# Shaping a nanobody against a putative bacterial DNA methylase

The target is a putative DNA methylase from bacteria.

Target sequence: MYFLPYNRSLKEFSRELRNHSTLSEILLWNKLKAKNFRGYSFNRQKPLGNYIVDFYCKKLGLVIEVDGDSHVHPEAVLKDNVRQKVLEDLGLEFFRIPDAEIKRQMLEVLDSLNRLIDKLEEEKGLDKTNFV

Starting nanobody, numbered sequentially along the chain: EVQLVESGGGVVQPGRSLRLSCAASGFDISFYYMHWVRQAPGKGLEWIGNIIYWGATYYNPSLKSLVTISRDDSTNTLYLQMNSLRAEDTAIYYCARSGGSLSGGGSAYWGKGTLVTVSS

Predicted complex (target, then binder):
């Protein structure tokens, strides 16, 4: 994995990742695409800084990440998430969700995302209604 | 300021049950993944499990039948219920917050731990 500064290399890598999306990423994308979720525009596999994020909404400054559920290293739990800290220093907000919950509990996932977006709209002074 | 304070440890006999608590302050635990991790004497860290936003739980498969994680959002408190305790469950137990949905969620926080000693 390269953490390259150039958009060209990240653009090619982002396209490759989009071509190999997991089922959960596809399922969630179908809810977010074409402004279907509260009228917000999302991009998938978006290069931001030296990283590629699963989903991104510019207007909200929101990153959505699908977490794999294969295993949890205890050392990772007790250490800072450097990637997330770097992106948060750029002004981005995170919503993380386990892969399995997208497959089994999509309504709960979307409900939690609604709670977060409501909070972000209030904090950023955005319209409470996102029909368009 | 984020703080996590574990309590409820102590000396217990094998076969007994024990509930550990983790009082959280400075953030709303319902917006984060919250974890329990333990470290037995002379051993590495072992992940026990977590609880996410709406209360779904995930467990280390080797411990799944022995433990239950729950949360009380009104008191901002995380719980670990342990049943049929064995000598090998002797450890320092930590609660931890990992990345979540809100700004500043990239930092890890964990308490000082609470000691559970299972001894006959």
């Amino acid at each position: 994995m390269y953490f390259l500064p150039y958009n060209r290399s990240l653009k090619e890598f982002s396209r490759e990742l989009r071509n190999h999306s997991t089922l959960s990423e596809i399922l969630l994308w179908n809810k977010l695409k074409a402004k279907n979720f509260r009228g917000y525009s999302f991009n998938r596999q978006k290069p931001l800084g030296n990283y590629i994020v699963d989903f991104y909404c510019k207007k909200l400054g929101l990153v959505i990440e699908v977490d794999g559920d294969s295993h949890v290293h205890p050392e990772a739990v007790l250490k800072d998430n450097v990637r997330q800290k770097v992106l948060e220093d750029l002004g981005l907000e995170f919503f993380r969700i386990p892969d399995a919950e997208i497959k089994r509990q999509m309504l709960e996932v979307l409900d939690s995302l609604n709670r977060l977006i409501d909070k972000l709209e209030e904090e950023k002074g955005l319209d409470k209604t996102n029909f368009v | 300021e984020v703080q996590l304070v574990e309590s409820g440890g102590g000396v217990v006999q094998p076969g007994r049950s024990l509930r550990l608590s983790c009082a959280a302050s400075g953030f709303d635990i319902s917006f984060y993944y919250m974890h329990w991790v333990r470290q037995a004497p002379g051993k590495g860290l072992e992940w026990i499990g977590n609880i996410i936003y709406w209360g779904a739980t995930y467990y280390n498969p080797s411990l799944k039948s022995l433990v239950t994680i729950s949360r009380d959002d009104s008191t901002n408190t995380l719980y670990l219920q342990m049943n049929s305790l064995r000598a090998e469950d002797t450890a320092i137990y930590y609660c931890a917050r990992s990345g979540g949905s809100l700004s500043g969620g990239g930092s890890a926080y964990w308490g000082k731990g609470t000691l559970v000693t299972v001894s006959s």

Every structure and binding effect described here is a computed prediction, and nothing has been measured.

## The CDR2 aromatics and the CDR3 loop

How does Tyr53Phe, in the binder's CDR2, fare against the starting design? It is predicted to fare about equally. Tyr53 rests against the target's Phe95, Arg96, Ile97 and Ser112 and hydrogen-bonds to the Arg96 backbone. Phenylalanine, lacking the hydroxyl, keeps only Phe95 and Ser112, but new contacts from the binder's neighbouring Trp54 may compensate. The starting design remains the template, the best design so far, on which each step builds.

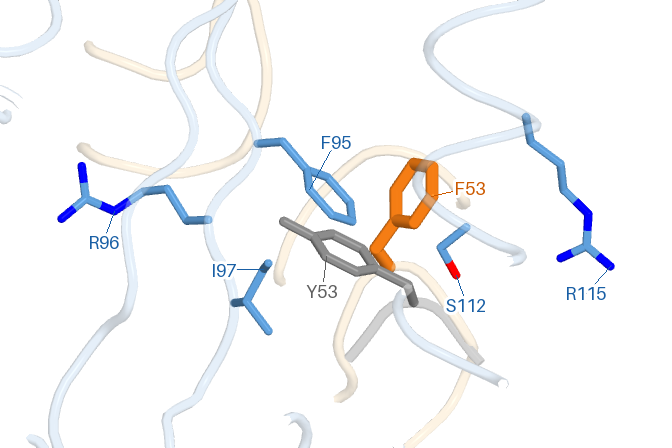
Tyr53Phe beside target Phe95, Arg96 and Ser112, with the old side chain gray, the new one orange and the target's residues blue. Only one of the repeated predictions is pictured each time, with dashes for its possible hydrogen bonds; the text follows the consensus of the predictions, so the two can differ.

Where does Trp54Tyr/Gly106Ala stand relative to the template? Behind it, in predicted binding. In CDR2, the smaller ring at 54 leaves the target's Ile97, Val109 and Ser112 and sits among the polar Glu101, Gln105 and Glu108. In CDR3, Ala106 touches target Lys85 but gives up glycine's backbone hydrogen bonds to Asn81 and Glu88. The binder also shifts, and this step alone cannot divide the blame. Neither edit is kept.

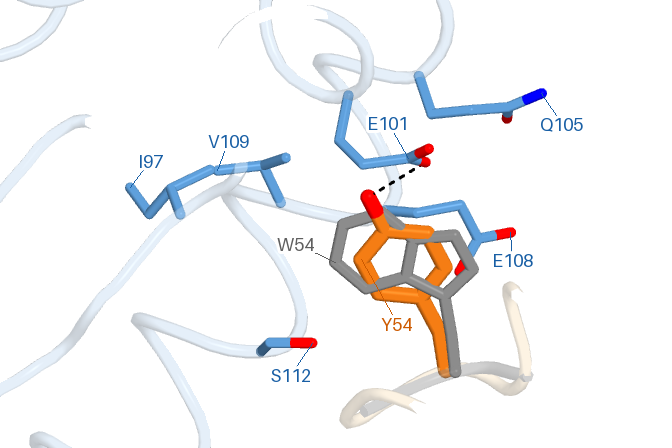
Trp54Tyr with target Ile97, Glu101, Gln105, Glu108 and Val109.

Is binding up, down or flat after Ser107Gly? Flat, by prediction. This CDR3 serine only grazes the target's Asp80 and Lys85, and glycine does the same, so the side chain seems to contribute little. The template stands.

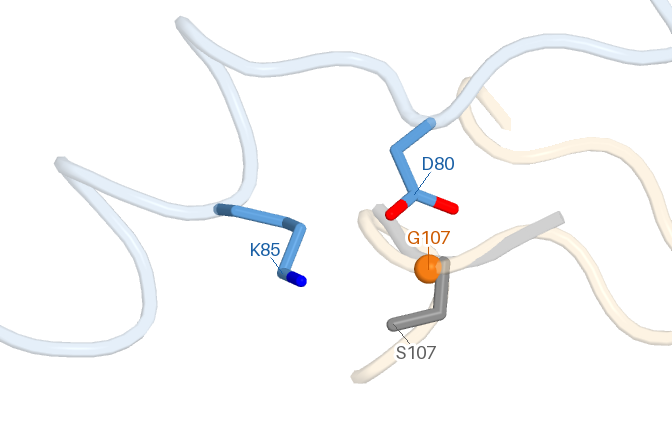
Ser107Gly near target Asp80 and Lys85.

Would Trp54Tyr on its own bind better or worse than the template? Far worse, the prediction says, and it is dropped. Tryptophan spans the target's Ile97, Glu101, Glu108, Val109 and Ser112, whereas with tyrosine the binder cannot be placed reliably. The broad indole probably covers nonpolar surface that a single ring cannot. The contacts do not explain why the loss is milder alongside Gly106Ala.

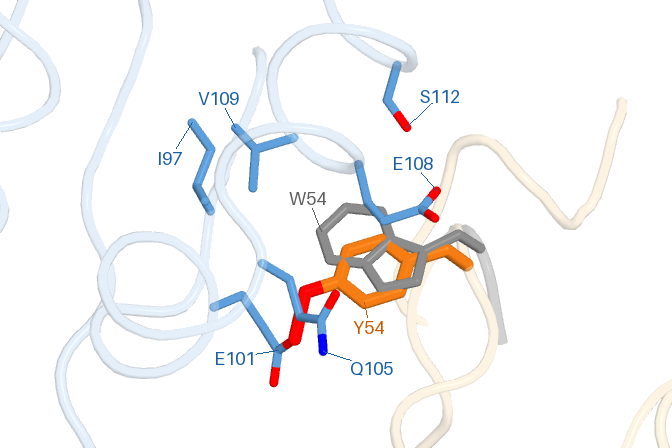
Trp54Tyr among target Ile97, Glu101, Glu108, Val109 and Ser112.

Should we expect Ser101Phe to bind less well than the template? No, comparable binding is expected. Serine in this CDR3 position just brushes the target's Phe94, while phenylalanine reaches Phe95 and Leu116. That hydrophobic pairing looks suitable, but contacts lost elsewhere, with target Pro74 and Leu78, may offset it. Ser101 stays.

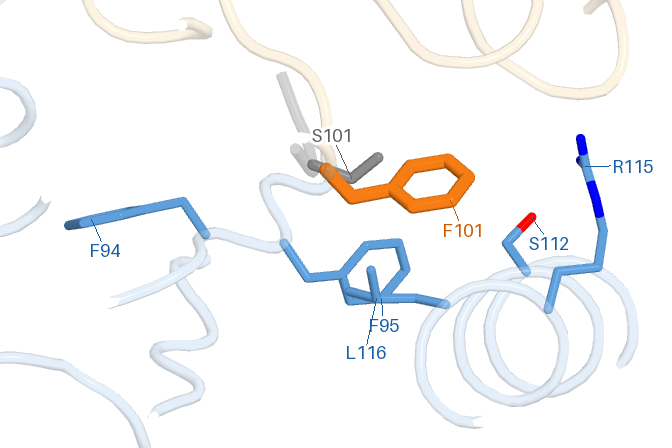
Ser101Phe with target Phe94, Phe95 and Leu116.

## CDR3 and the neighbouring framework

How does Ser107Leu compare with the template? Its modelled binding is about the same. The binder shifts, and position 107 exchanges a faint contact with target Asp80 and Lys85 for an equally faint one with Val77 and Leu78. The binder's framework residues Val37 and Trp47 gain hydrophobic contacts there, while its Tyr33 loses a hydrogen bond to target Asp67. It looks like an even trade, and the edit is left behind.

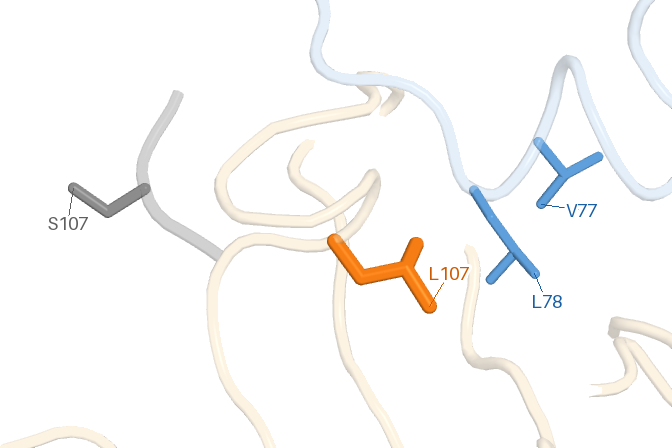
Ser107Leu near target Val77 and Leu78, with the old binder laid onto the new pose.

Where does Gly106Ala/Ser107Gly land? Level with the template in predicted binding, so it is not adopted. Ala106 loses the backbone hydrogen bonds to the target's Asn81 and Glu88, and position 107 goes from a light touch to no lasting contact. Those bonds appear dispensable, which fits Trp54Tyr being the costly half of the earlier pair.

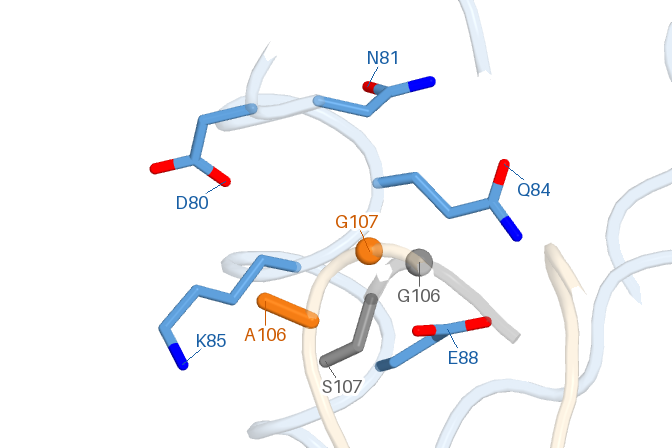
Gly106Ala/Ser107Gly with target Asp80, Asn81, Lys85 and Glu88.

## The base of CDR3

Up, down or flat: what does Gly99Asn do to binding? Predicted binding goes up, and this variant becomes the template. Gly99 has no consistent partner, whereas Asn99 hydrogen-bonds through its backbone to the target's Gln84. The binder settles differently, bringing its Trp54 against target Gln105 and giving up some contacts elsewhere. Glycine has the same backbone atoms, so the benefit may be indirect, with asparagine favoring a loop shape that presents them to the target.

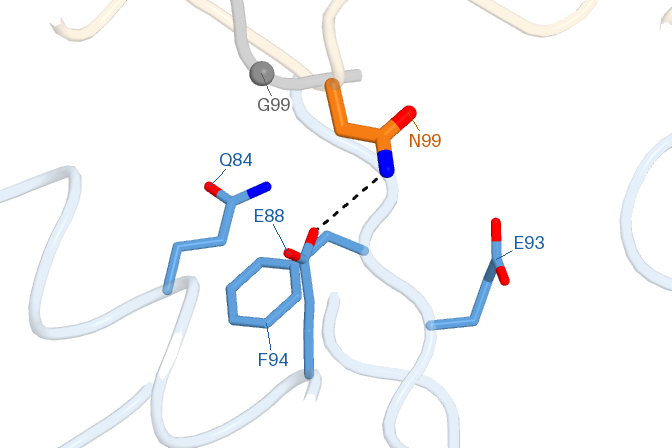
Gly99Asn with target Gln84, Glu88, Glu93 and Phe94.

Would Trp54Gln/Asn99Leu bind better or worse than this new template? Far worse, by prediction, and both edits are discarded. They replace the indole lying against target Glu101, Gln105, Glu108 and Val109, and the asparagine whose backbone bonds to Gln84. No dependable binding arrangement emerges. The Trp54Tyr result makes position 54 a likely culprit, but leucine's share is unknown.

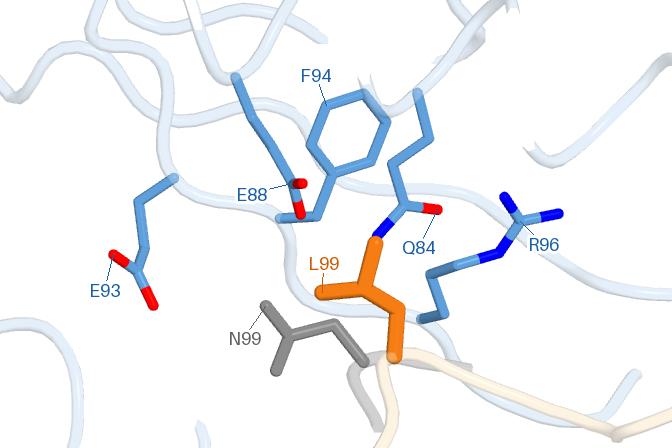
Asn99Leu near target Gln84, Glu88 and Arg96, with the variant laid onto the earlier design's pose.

Would you anticipate weaker binding from Asn99Asp? Yes, weaker binding is predicted. Aspartate is nearly the same shape as asparagine, but it puts a negative charge close to the target's Glu88, and the backbone bond to Gln84 disappears. Repulsion between like charges is the natural inference. Asn99 stays.

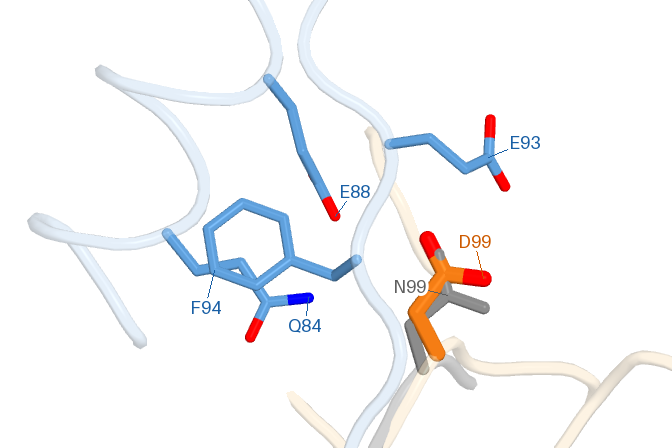
Asn99Asp beside target Gln84 and Glu88.

## The aromatics of CDR1 and CDR2

How does Phe31Leu/Tyr33Asp fare? Far worse than the template in the computed comparison. The binder's Phe31 lies along target Arg115, Leu116 and Lys119, while its Tyr33 leans on Arg96 and bonds to that residue's backbone. With both CDR1 rings gone, the complex has no trustworthy geometry. Lost aromatic surface is a plausible cause, though the edits cannot be judged separately. Neither is kept.

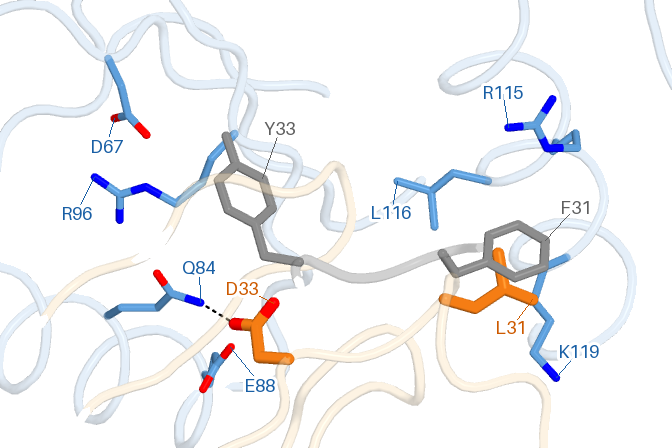
Phe31Leu/Tyr33Asp with target Asp67, Arg96, Arg115, Leu116 and Lys119.

Where does Phe31Trp stand? Behind the template in predicted binding. The larger ring still meets the target's Arg115 and Lys119 but loses Leu116. The binder moves, and its Asn99 loses the bond to target Gln84. Tryptophan may be too bulky to sit here without disturbing distant contacts, and Phe31 is retained.

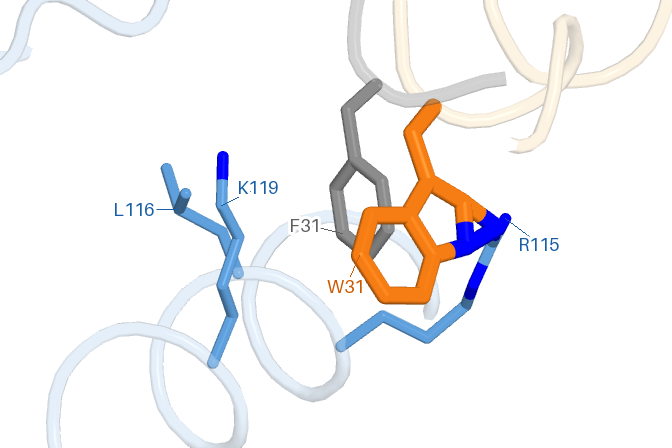
Phe31Trp against target Arg115, Leu116 and Lys119.

Does binding rise, fall or hold after Tyr33Trp/Tyr58Pro? It is predicted to hold. Trp33 keeps the hydrogen bond to the target's Arg96 backbone and spreads onto Asp67, Ile97 and Pro98. Proline abandons Tyr58's contacts with target His71, Pro98 and Glu101, including a hydrogen bond to the glutamate. A gain may cancel a loss, or both may matter little. The template is unchanged.

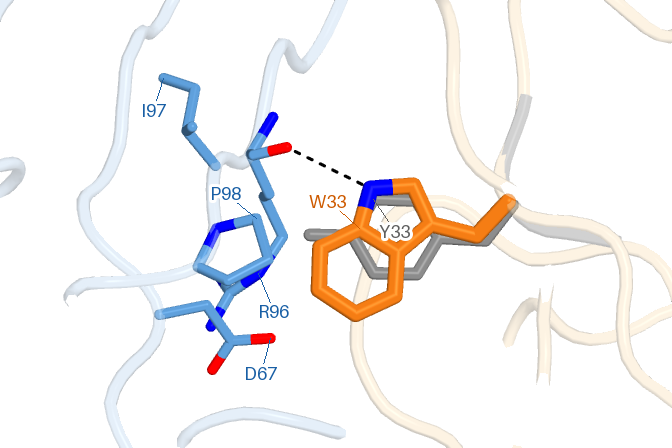
Tyr33Trp with target Asp67, Arg96, Ile97 and Pro98.

## The edge of CDR1 and the middle of CDR3

Would Ser30Thr/Leu102Asp bind better or worse? Better, according to the prediction, and both edits enter the template. Thr30 hydrogen-bonds to the target's Arg115 just as serine does. Leu102 only skims target Val77, whereas Asp102 fits against Val77 and Asn81, hydrogen-bonds to Asn81 and forms a salt bridge with Arg96. The binder's Tyr33 also regains its bond to target Asp67. The contacts suggest that matching aspartate to arginine helps, but neither edit is tried alone, so the credit belongs to the pair.

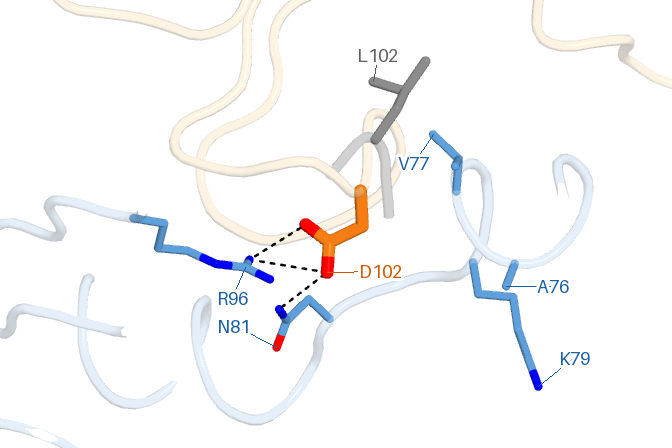
Leu102Asp with target Val77, Asn81 and Arg96.

Should we anticipate weaker binding from Gly104Ser? Yes, the prediction is weaker, and the edit is not kept. Gly104 passes lightly over the target from Val77 to Asp80, while serine holds no stable contact. Nearby, the binder's Asn99 loses hydrogen bonds to target Gln84 and Glu88, and its Ser101 loses a backbone bond to Asp67. Glycine may allow a turn that keeps the rest of CDR3 in position.

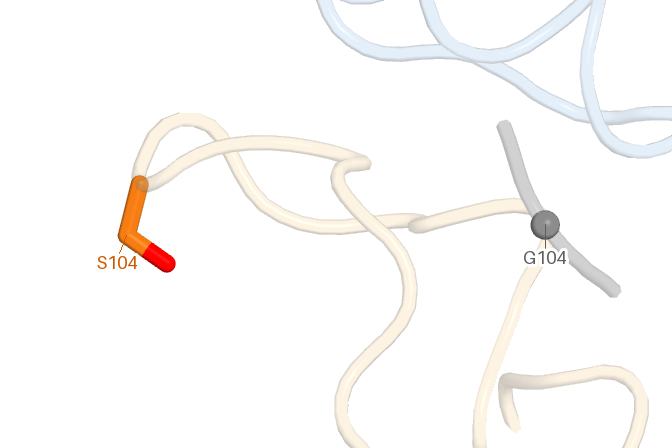
Gly104Ser, with the old binder laid onto the new pose and no target residue close enough to be drawn.

## The whole interface

The best design overall carries Ser30Thr/Gly99Asn/Leu102Asp. It is predicted to bind far better than the starting nanobody, and its interface is modelled with confidence.

Final sequence: EVQLVESGGGVVQPGRSLRLSCAASGFDITFYYMHWVRQAPGKGLEWIGNIIYWGATYYNPSLKSLVTISRDDSTNTLYLQMNSLRAEDTAIYYCARSNGSDSGGGSAYWGKGTLVTVSS

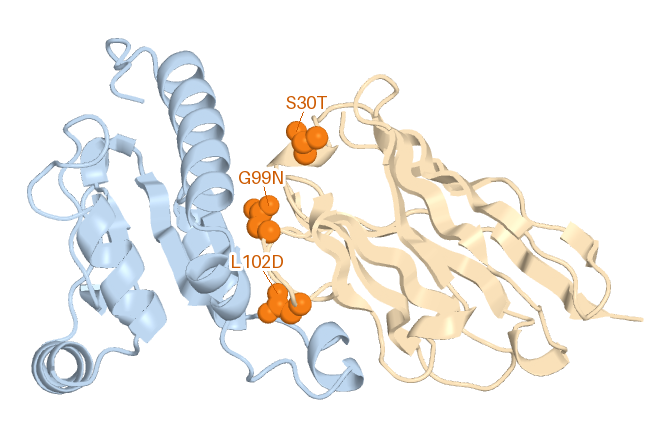
The final complex, with the target pale blue, the binder pale orange and the side chains that differ from the start as orange spheres.

So what does this target want from a binder? The predictions favor aromatic side chains of particular sizes in CDR1 and CDR2. These are tryptophan at 54 against the target's Glu101, Glu108 and Val109, phenylalanine at 31 against Arg115, Leu116 and Lys119, and probably a hydrogen-bonding ring at 33 beside Arg96. Position 53 accepts either tyrosine or phenylalanine.

In CDR3 they favor well-matched polar residues: neutral asparagine at 99 near the target's Gln84 and Glu88, and aspartate at 102 near Arg96, tried together with Thr30 in CDR1. Glycine is preferred to serine at 104, and extra hydrophobic bulk at 101 or 107 brings no predicted gain. The predictions argue against shrinking Trp54, enlarging Phe31, removing both CDR1 rings, or placing a negative charge at 99 beside the target's Glu88.